The target is an SLH domain-containing protein from an unclassified Nostoc.

Target sequence: MVIHWAEPFIQALARMDLTHAFANGSYQPDKPMTRAQYAALVAIAFNPFPKIPAPDFTDVPKDFWAYSPIQIAASGGFVGGFSDRTFRPDQSVQRLQVIVSLVNGLGLPAVDRDVLEVYSDRHTIPDYARTAVATATQRGIVVNYPDPKVLAPLRLATRAEVAAMVYQALVAIGQTSAIKSVYVGLHSRS

Starting minibinder sequence: MKRLKDDDGREFSSEAELLAFARKLFARALRALMQGDDAGARYYWRRLQEFRDELPEDFPFLRRLQ

The predicted pose of the binder on its target:
């Protein structure tokens, strides 16, 4: 059986051996994650203190399953709404959105953008996000599969990719132990 | 913590038991996500939010899960 590249991150985040829990077609780690699912994960993973008042999103009523985690993640600075006051909870999250979210939510200090030179596709990073991507890269948060030098910022993040980057963010803030992976982008530069 | 119950409806007798069960819920939520079982993941996230709501706001929830 071929183990998924993200399995070490997923097992470490869960603190359980899930190797044999996924029989046959039941393992779908490459499925996209929605913005609501992402908010739920980071609300639990980081349990952030509120930094700002949680916005009232027009498309997130109080009986929505993720109402509370969206409030927590938004007030903690991990997620935001769109200019039309929507959250868009069922929209899939892009890789860049996850990276920027983790940097902003954790309040990580800006670094020089020189580290972005490791990415062969660095020109695809929107200007507004270049400092956040540099920060995440320097802190070992960015996880790229199969090529650590290809960031692919505008592609939809898979559930496996989100789990890996959330785990690496926990490592970056000292809340769990590093694991060995060739897919952590700047690992060899430290 | 008296409002929080395990799979058998039993109240937790210690913080350690409560945190061990919260760890199981977190693992179940992640497992459901990786299976593409969105309804299962939603159920376990709601259960985890109930645990979070019953703890002090400054409680380092995930740190204790580890």
């Amino acid at each position: 059986m071929v183990i998924h590249w993200a399995e070490p991150f997923i097992q470490a985040l869960a603190r359980m051996d899930l190797t044999h829990a996924f029989a046959n077609g039941s393992y779908q780690p490459d499925k996209p994650m929605t913005r609501a699912q992402y908010a739920a994960l980071v609300a639990i993973a980081f349990n952030p203190f509120p930094k700002i008042p949680a916005p009232d999103f027009t498309d997130v009523p109080k009986d929505f399953w993720a109402y509370s985690p969206i409030q927590i993640a938004a007030s903690g600075g991990f997620v935001g709404g769109f200019s039309d006051r929507t959250f868009r909870p069922d929209q899939s999250v892009q890789r860049l959105q996850v990276i920027v979210s983790l940097v902003n939510g954790l309040g990580l200090p800006a670094v020089d953008r020189d580290v972005l030179e490791v990415y062969s596709d660095r020109h695809t990073i929107p200007d507004y996000a270049r400092t956040a991507v540099a920060t995440a890269t320097q802190r070992g948060i960015v996880v790229n599969y199969p090529d650590p030098k290809v960031l692919a910022p505008l592609r939809l993040a898979t559930r496996a990719e989100v789990a890996a980057m959330v785990y690496q963010a926990l490592v970056a803030i000292g809340q769990t132990s590093a694991i060995k992976s060739v897919y952590v982008g700047l690992h060899s530069r430290s | 913590m008296k409002r929080l119950k395990d799979d058998d409806g039993r109240e937790f007798s210690s913080e350690a038991e409560l945190l061990a069960f919260a760890r199981k819920l977190f693992a179940r939520a992640l497992r459901a996500l990786m299976q593409g079982d969105d309804a299962g993941a939603r159920y376990y996230w709601r259960r985890l939010q109930e645990f979070r709501d019953e703890l002090p706001e400054d409680f380092p929830f995930l740190r204790r899960l580890q």

All structures and binding effects here come from computational prediction, not from laboratory measurement.

## Round 1

The binder takes Q35->E + W45->F. Its Q35, in helix 1, touches target F22, while W45, in helix 2, rests against target A40, L41, I44 and W65. The variant wins on predicted affinity over the starting design and becomes the baseline, carrying both swaps forward. E35 now meets target Y27, and F45 keeps all its partners except I44. A smaller ring may suit this hydrophobic patch, though either swap could be responsible.

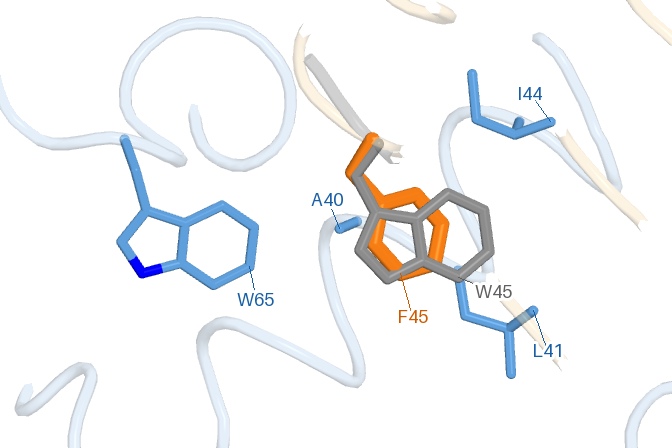
W45->F beside target A40, L41, I44 and W65, with the old side chain gray, the new one orange and target residues blue. Here and below, any dashes link polar atoms that lie close in one sampled model; the text counts only contacts that most of the models share.

## Round 2

Next comes R23->I + R52->Y + F59->L. Binder R23 sits near the like-charged target R15, R52 hydrogen-bonds to target N47 and touches I72, and loop residue F59 leans on target I44. The swaps lower predicted affinity, so the baseline stays. I23 packs against R15, Y52 trades N47 for backbone hydrogen bonds to target A43 and I44, and L59 has no lasting contact. Losing the N47 bond and F59 packing may outweigh any relief from charge repulsion.

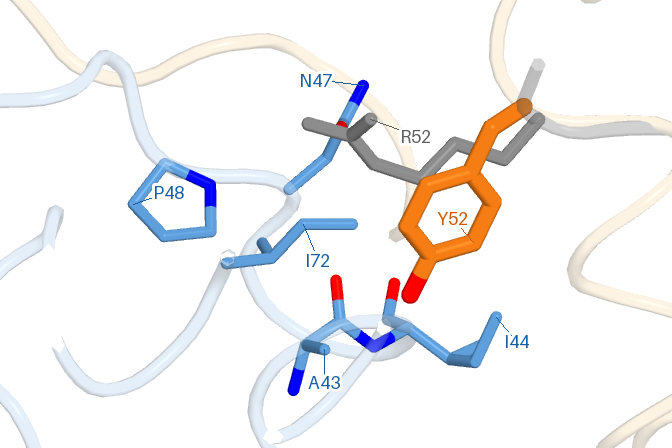
R52->Y near target A43, I44, N47 and I72.

## Round 3

In L48->E + R52->A + E57->L, binder L48 starts against target I44, R52 reaches target N47 and I72, and loop residue E57 has no regular partner. The modelled target is engaged less well than by the baseline. E48 still meets I44, but neither A52 nor L57 holds a contact. A charge against hydrophobic I44 and the missing arginine are both plausible costs.

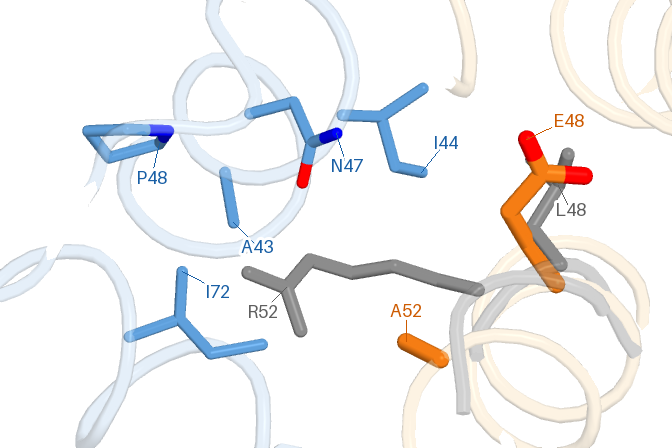
R52->A and L48->E near target I44, N47 and I72.

## Round 4

The swaps are M34->N + R42->K. Binder M34, in helix 1, nestles among target I10, Y27, P29, R159 and A160, with a backbone hydrogen bond to Q28. Binder R42, in helix 2, lies against target W65. The predicted effect on binding is strongly unfavorable, and no reliable pose emerges. Short, polar asparagine probably cannot replace methionine's packing, although K42 may contribute.

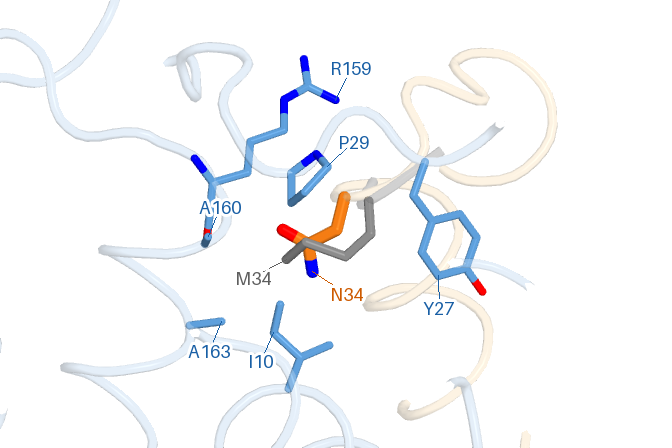
M34->N overlaid on the baseline pose, among target I10, Y27, P29 and R159.

## Round 5

This round tries R46->S + L62->Y + R64->F. Binder R46, in helix 2, touches target W65. In the final loop, L62 touches target I44 and R64 has no consistent partner. The binder is predicted to bind far more loosely than the baseline. Its placement is too uncertain for contacts to reveal why.

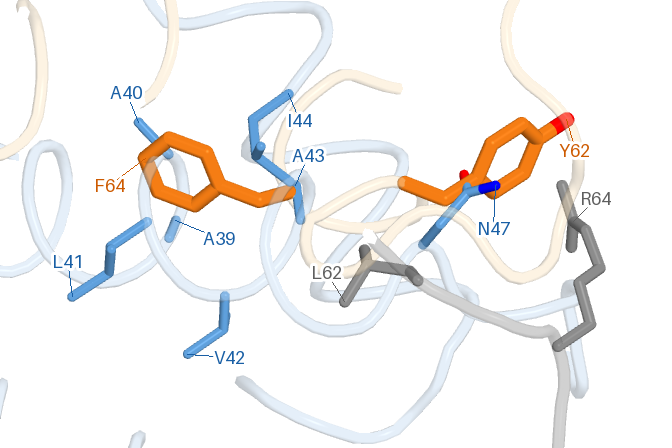
R64->F and L62->Y overlaid on the baseline pose, near target A40, L41 and I44.

## Round 6

Here the binder takes L33->D + M34->F + F59->L. Its L33, in helix 1, touches target Q37 and hydrogen-bonds through its backbone to R159. M34 fills the site by target I10 and Y27, and F59 meets target I44. Predicted binding moves sharply downward from the baseline, with no dependable pose. Aspartate removes a hydrophobic side chain, and a rigid ring may fit poorly where flexible methionine sits.

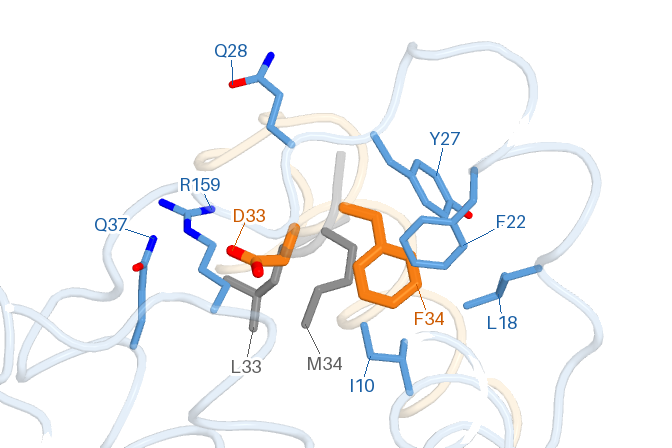
M34->F and L33->D overlaid on the baseline pose, near target I10, Y27, Q37 and R159.

## Round 7

R46->S + R52->K + R64->F replaces three binder arginines: R46 against target W65, R52 against target N47 and I72, and the unpartnered R64. The variant loses heavily to the baseline on predicted affinity and cannot be placed reliably. Sharing R46->S + R64->F with round 5 makes that pair suspect, without separating the two.

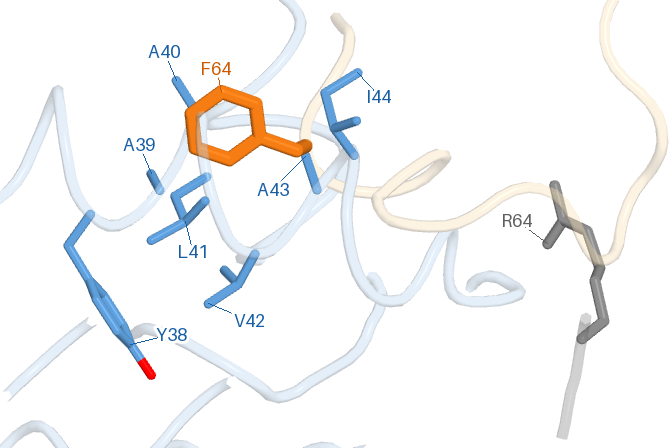
R64->F overlaid on the baseline pose, near target A40, L41 and I44.

## Round 8

The swaps are R31->N + E35->D + Q49->F. In helix 1, binder R31 touches target L18 and hydrogen-bonds to Y27, which E35 also contacts. In helix 2, Q49 hydrogen-bonds to target S68. The combination lowers predicted affinity relative to the baseline. F49 spreads across target A40, A43, I44, P69 and I72, but N31 and D35 only graze the target. That new packing apparently cannot offset the shortened side chains and lost hydrogen bonds.

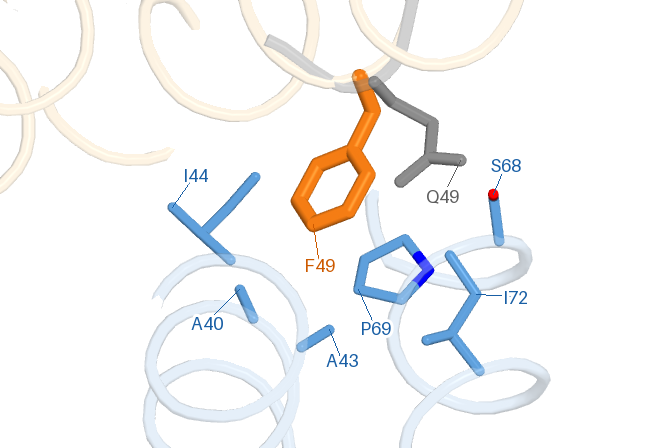
Q49->F among target A40, I44, S68, P69 and I72.

## Round 9

In F26->L + R52->Y, binder F26, in helix 1, starts against target L13, L41 and I44, and R52 against target N47 and I72. The predicted engagement is far worse than the baseline's, with no trustworthy pose. Y52 accompanied a milder loss in round 2, which suggests that the smaller leucine poorly bridges those three hydrophobic residues.

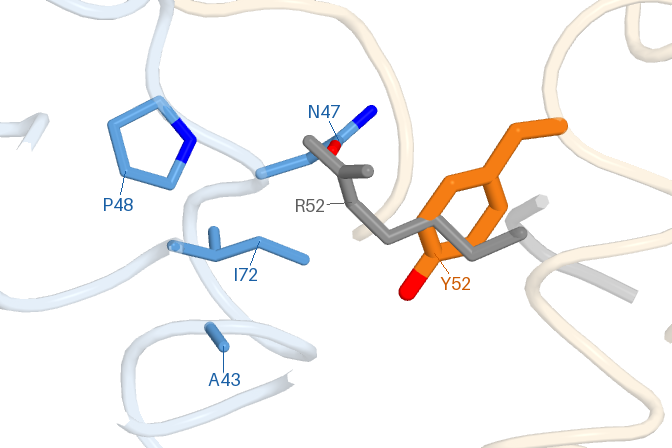
R52->Y near target A43, N47 and I72.

## Round 10

Next is F45->R + L62->W + R64->F. Binder F45 covers target A40, L41 and W65, L62 meets target I44, and R64 has no fixed partner. The computed effect on binding is very unfavorable, and the binder finds no convincing position. Putting a charge on F45's hydrophobic patch is one likely cost, though the loop swaps confound it.

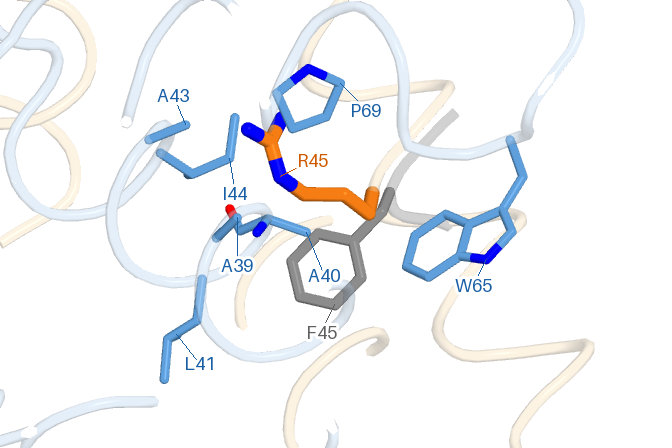
F45->R overlaid on the baseline pose, near target A40, L41 and W65.

## Round 11

M34->Q + L62->M alters the binder residues resting by target I10, Y27 and P29 and against target I44, respectively. The variant is expected to bind much more loosely than the baseline, and its pose is unresolved. Glutamine is about as long as methionine but polar, hinting that length alone is not enough at position 34.

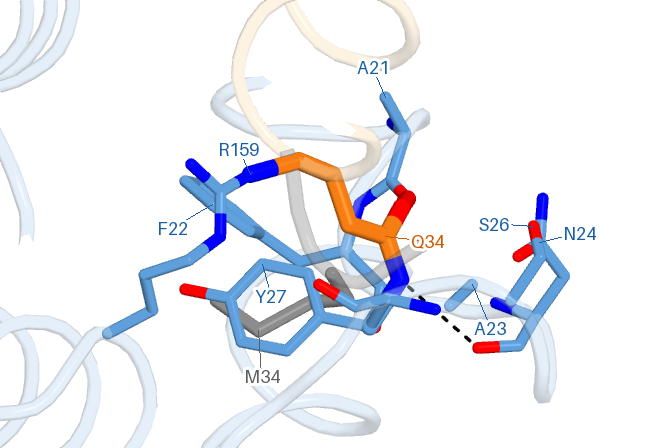
M34->Q near target F22, Y27 and R159.

## Round 12

The binder takes F45->K + L62->F + R64->F, changing its contacts with target A40, L41 and W65 at position 45 and with I44 at 62, along with the unengaged R64. Modelled binding moves far below the baseline, leaving no credible pose. As in round 10, a positive charge at 45 may be to blame, but both variants also carry F64.

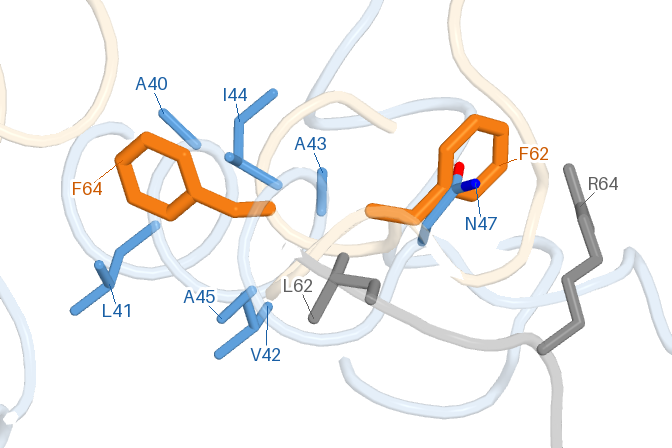
R64->F and L62->F overlaid on the baseline pose, near target L41, I44 and A45.

## Round 13

In M34->N + L48->W + L62->V, binder M34 starts in its site by target I10 and Y27, while L48 and L62 both touch target I44. The variant loses by a wide margin on predicted affinity, with no settled placement. A polar residue at 34 again accompanies a large loss, and bulky W48 might also crowd I44.

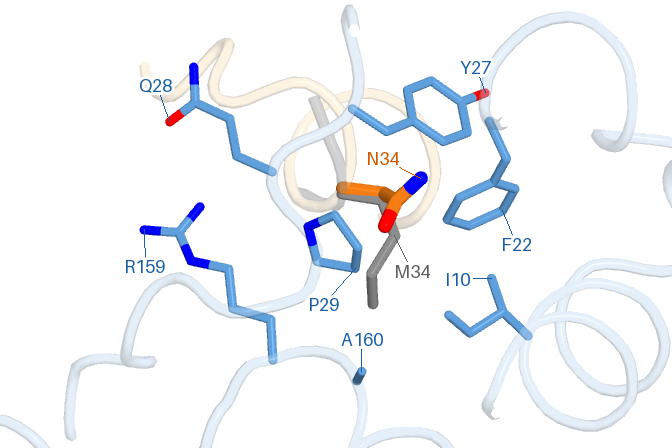
M34->N overlaid on the baseline pose, among target I10, Y27, P29 and R159.

## Round 14

This round tries Q49->E + P56->L + F61->I. Binder Q49 hydrogen-bonds to target S68, while loop residues P56 and F61 brush target N47 and rest on I44, respectively. The swaps greatly lower predicted affinity. No reliable pose remains, so contacts cannot explain the drop, though losing proline could loosen the loop.

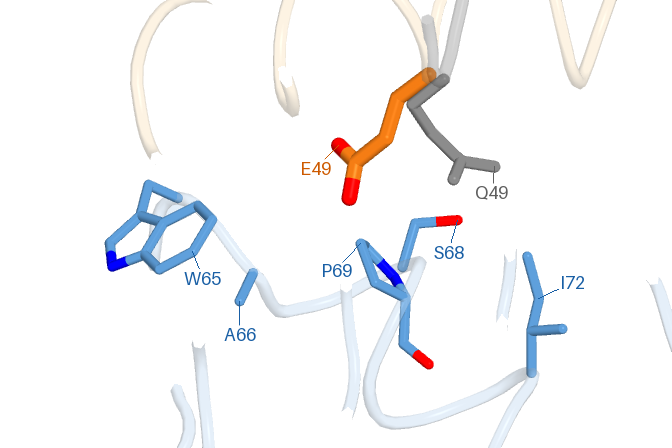
Q49->E overlaid on the baseline pose, near target W65, S68 and P69.

## Round 15

The swaps are F26->P + R31->K + L62->W. Binder F26 spans target L13, L41 and I44, R31 meets target L18 and Y27, and L62 meets I44. In the prediction, the target is engaged much less well than by the baseline. P26 touches only L18, K31 moves to target F22, and W62 covers target L13, L41, I44 and A45. Tryptophan takes over F26's partners without rescuing the design, perhaps because proline also distorts helix 1.

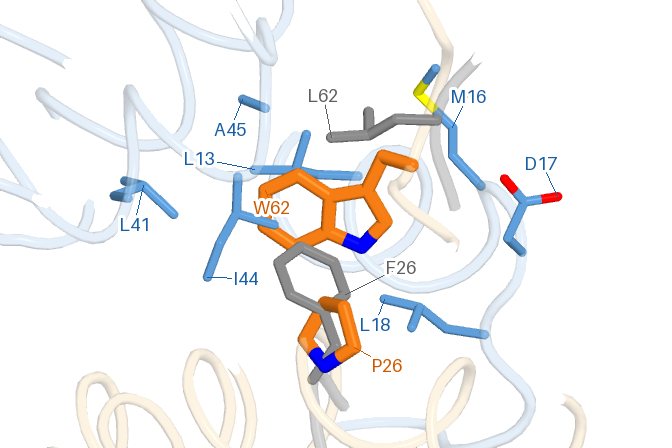
L62->W and F26->P near target L13, L18, L41 and I44, with the old binder overlaid on the new pose.

## Round 16

P60->S + F61->V + L62->F changes three neighbors in the binder's final loop. P60 has no steady partner, while F61 and L62 both lean on target I44. The predicted effect on binding is favorable, and all three swaps enter the new baseline. S60 stays free, V61 keeps I44, and F62 reaches target L13, A45 and L170. Elsewhere, binder R31 and E35 leave target Y27, and F45 leaves W65. Wider hydrophobic coverage may explain the gain, but F62 also appeared in round 12's loss, so context seems to matter.

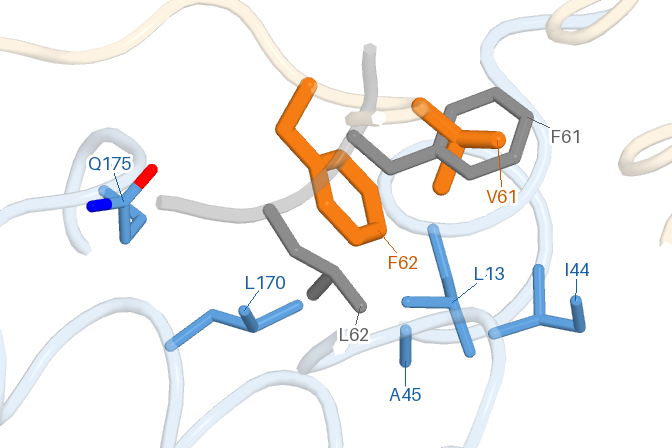
L62->F and F61->V near target L13, I44, A45 and L170, with the old binder overlaid on the new pose.

## Round 17

In L30->I + M34->L + R42->G, binder L30, in helix 1, starts against target L13 and A14, M34 against target I10, Y27, P29 and R159, and R42 against target W65. The variant is predicted to bind more loosely than the baseline. I30 adds target I44, L34 loses P29, and G42 hardly reaches W65. The pose shifts, giving binder A29 and L33 new contacts but pulling F26 off target L13 and L41, which may explain the loss.

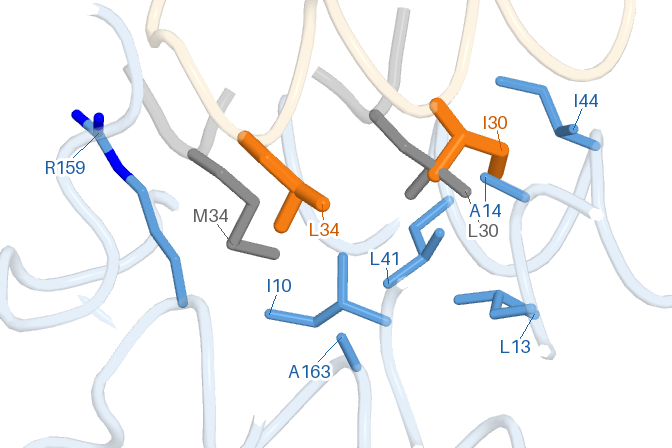
M34->L and L30->I near target I10, L13, A14 and R159.

## What the predictions favor

The best design comes from round 16 and carries Q35->E + W45->F + P60->S + F61->V + L62->F. It has a confidently modelled interface and far better predicted binding than the start.

Final sequence: MKRLKDDDGREFSSEAELLAFARKLFARALRALMEGDDAGARYYFRRLQEFRDELPEDFSVFRRLQ

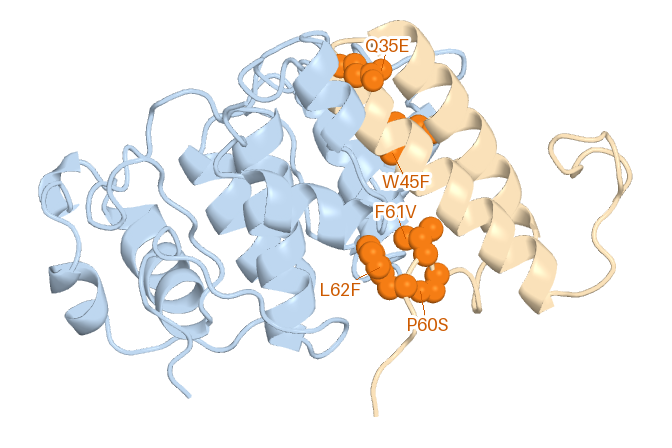
The final complex, with the target pale blue, the binder pale orange and side chains changed from the start as orange spheres.

The predictions favor hydrophobic coverage of target L13, L41 and I44, shared among binder F26, L30, F45, L48, F59, V61 and F62. Phenylalanine suits positions 26 and 45, and, alongside S60 and V61, position 62. Flexible, nonpolar methionine is preferred at 34, by target I10, Y27 and P29, with L33 beside it.

Polar contacts complete the modelled interface. Binder D38, never varied, forms salt bridges with target K31 and R159, and binder R52 and the loop backbone hydrogen-bond to target N47.

The predictions disfavor polar residues at 34, charges at 45 or 48, replacing F26 or R52, and phenylalanine at 64. Every swap was tested in combination, so these preferences remain inferences.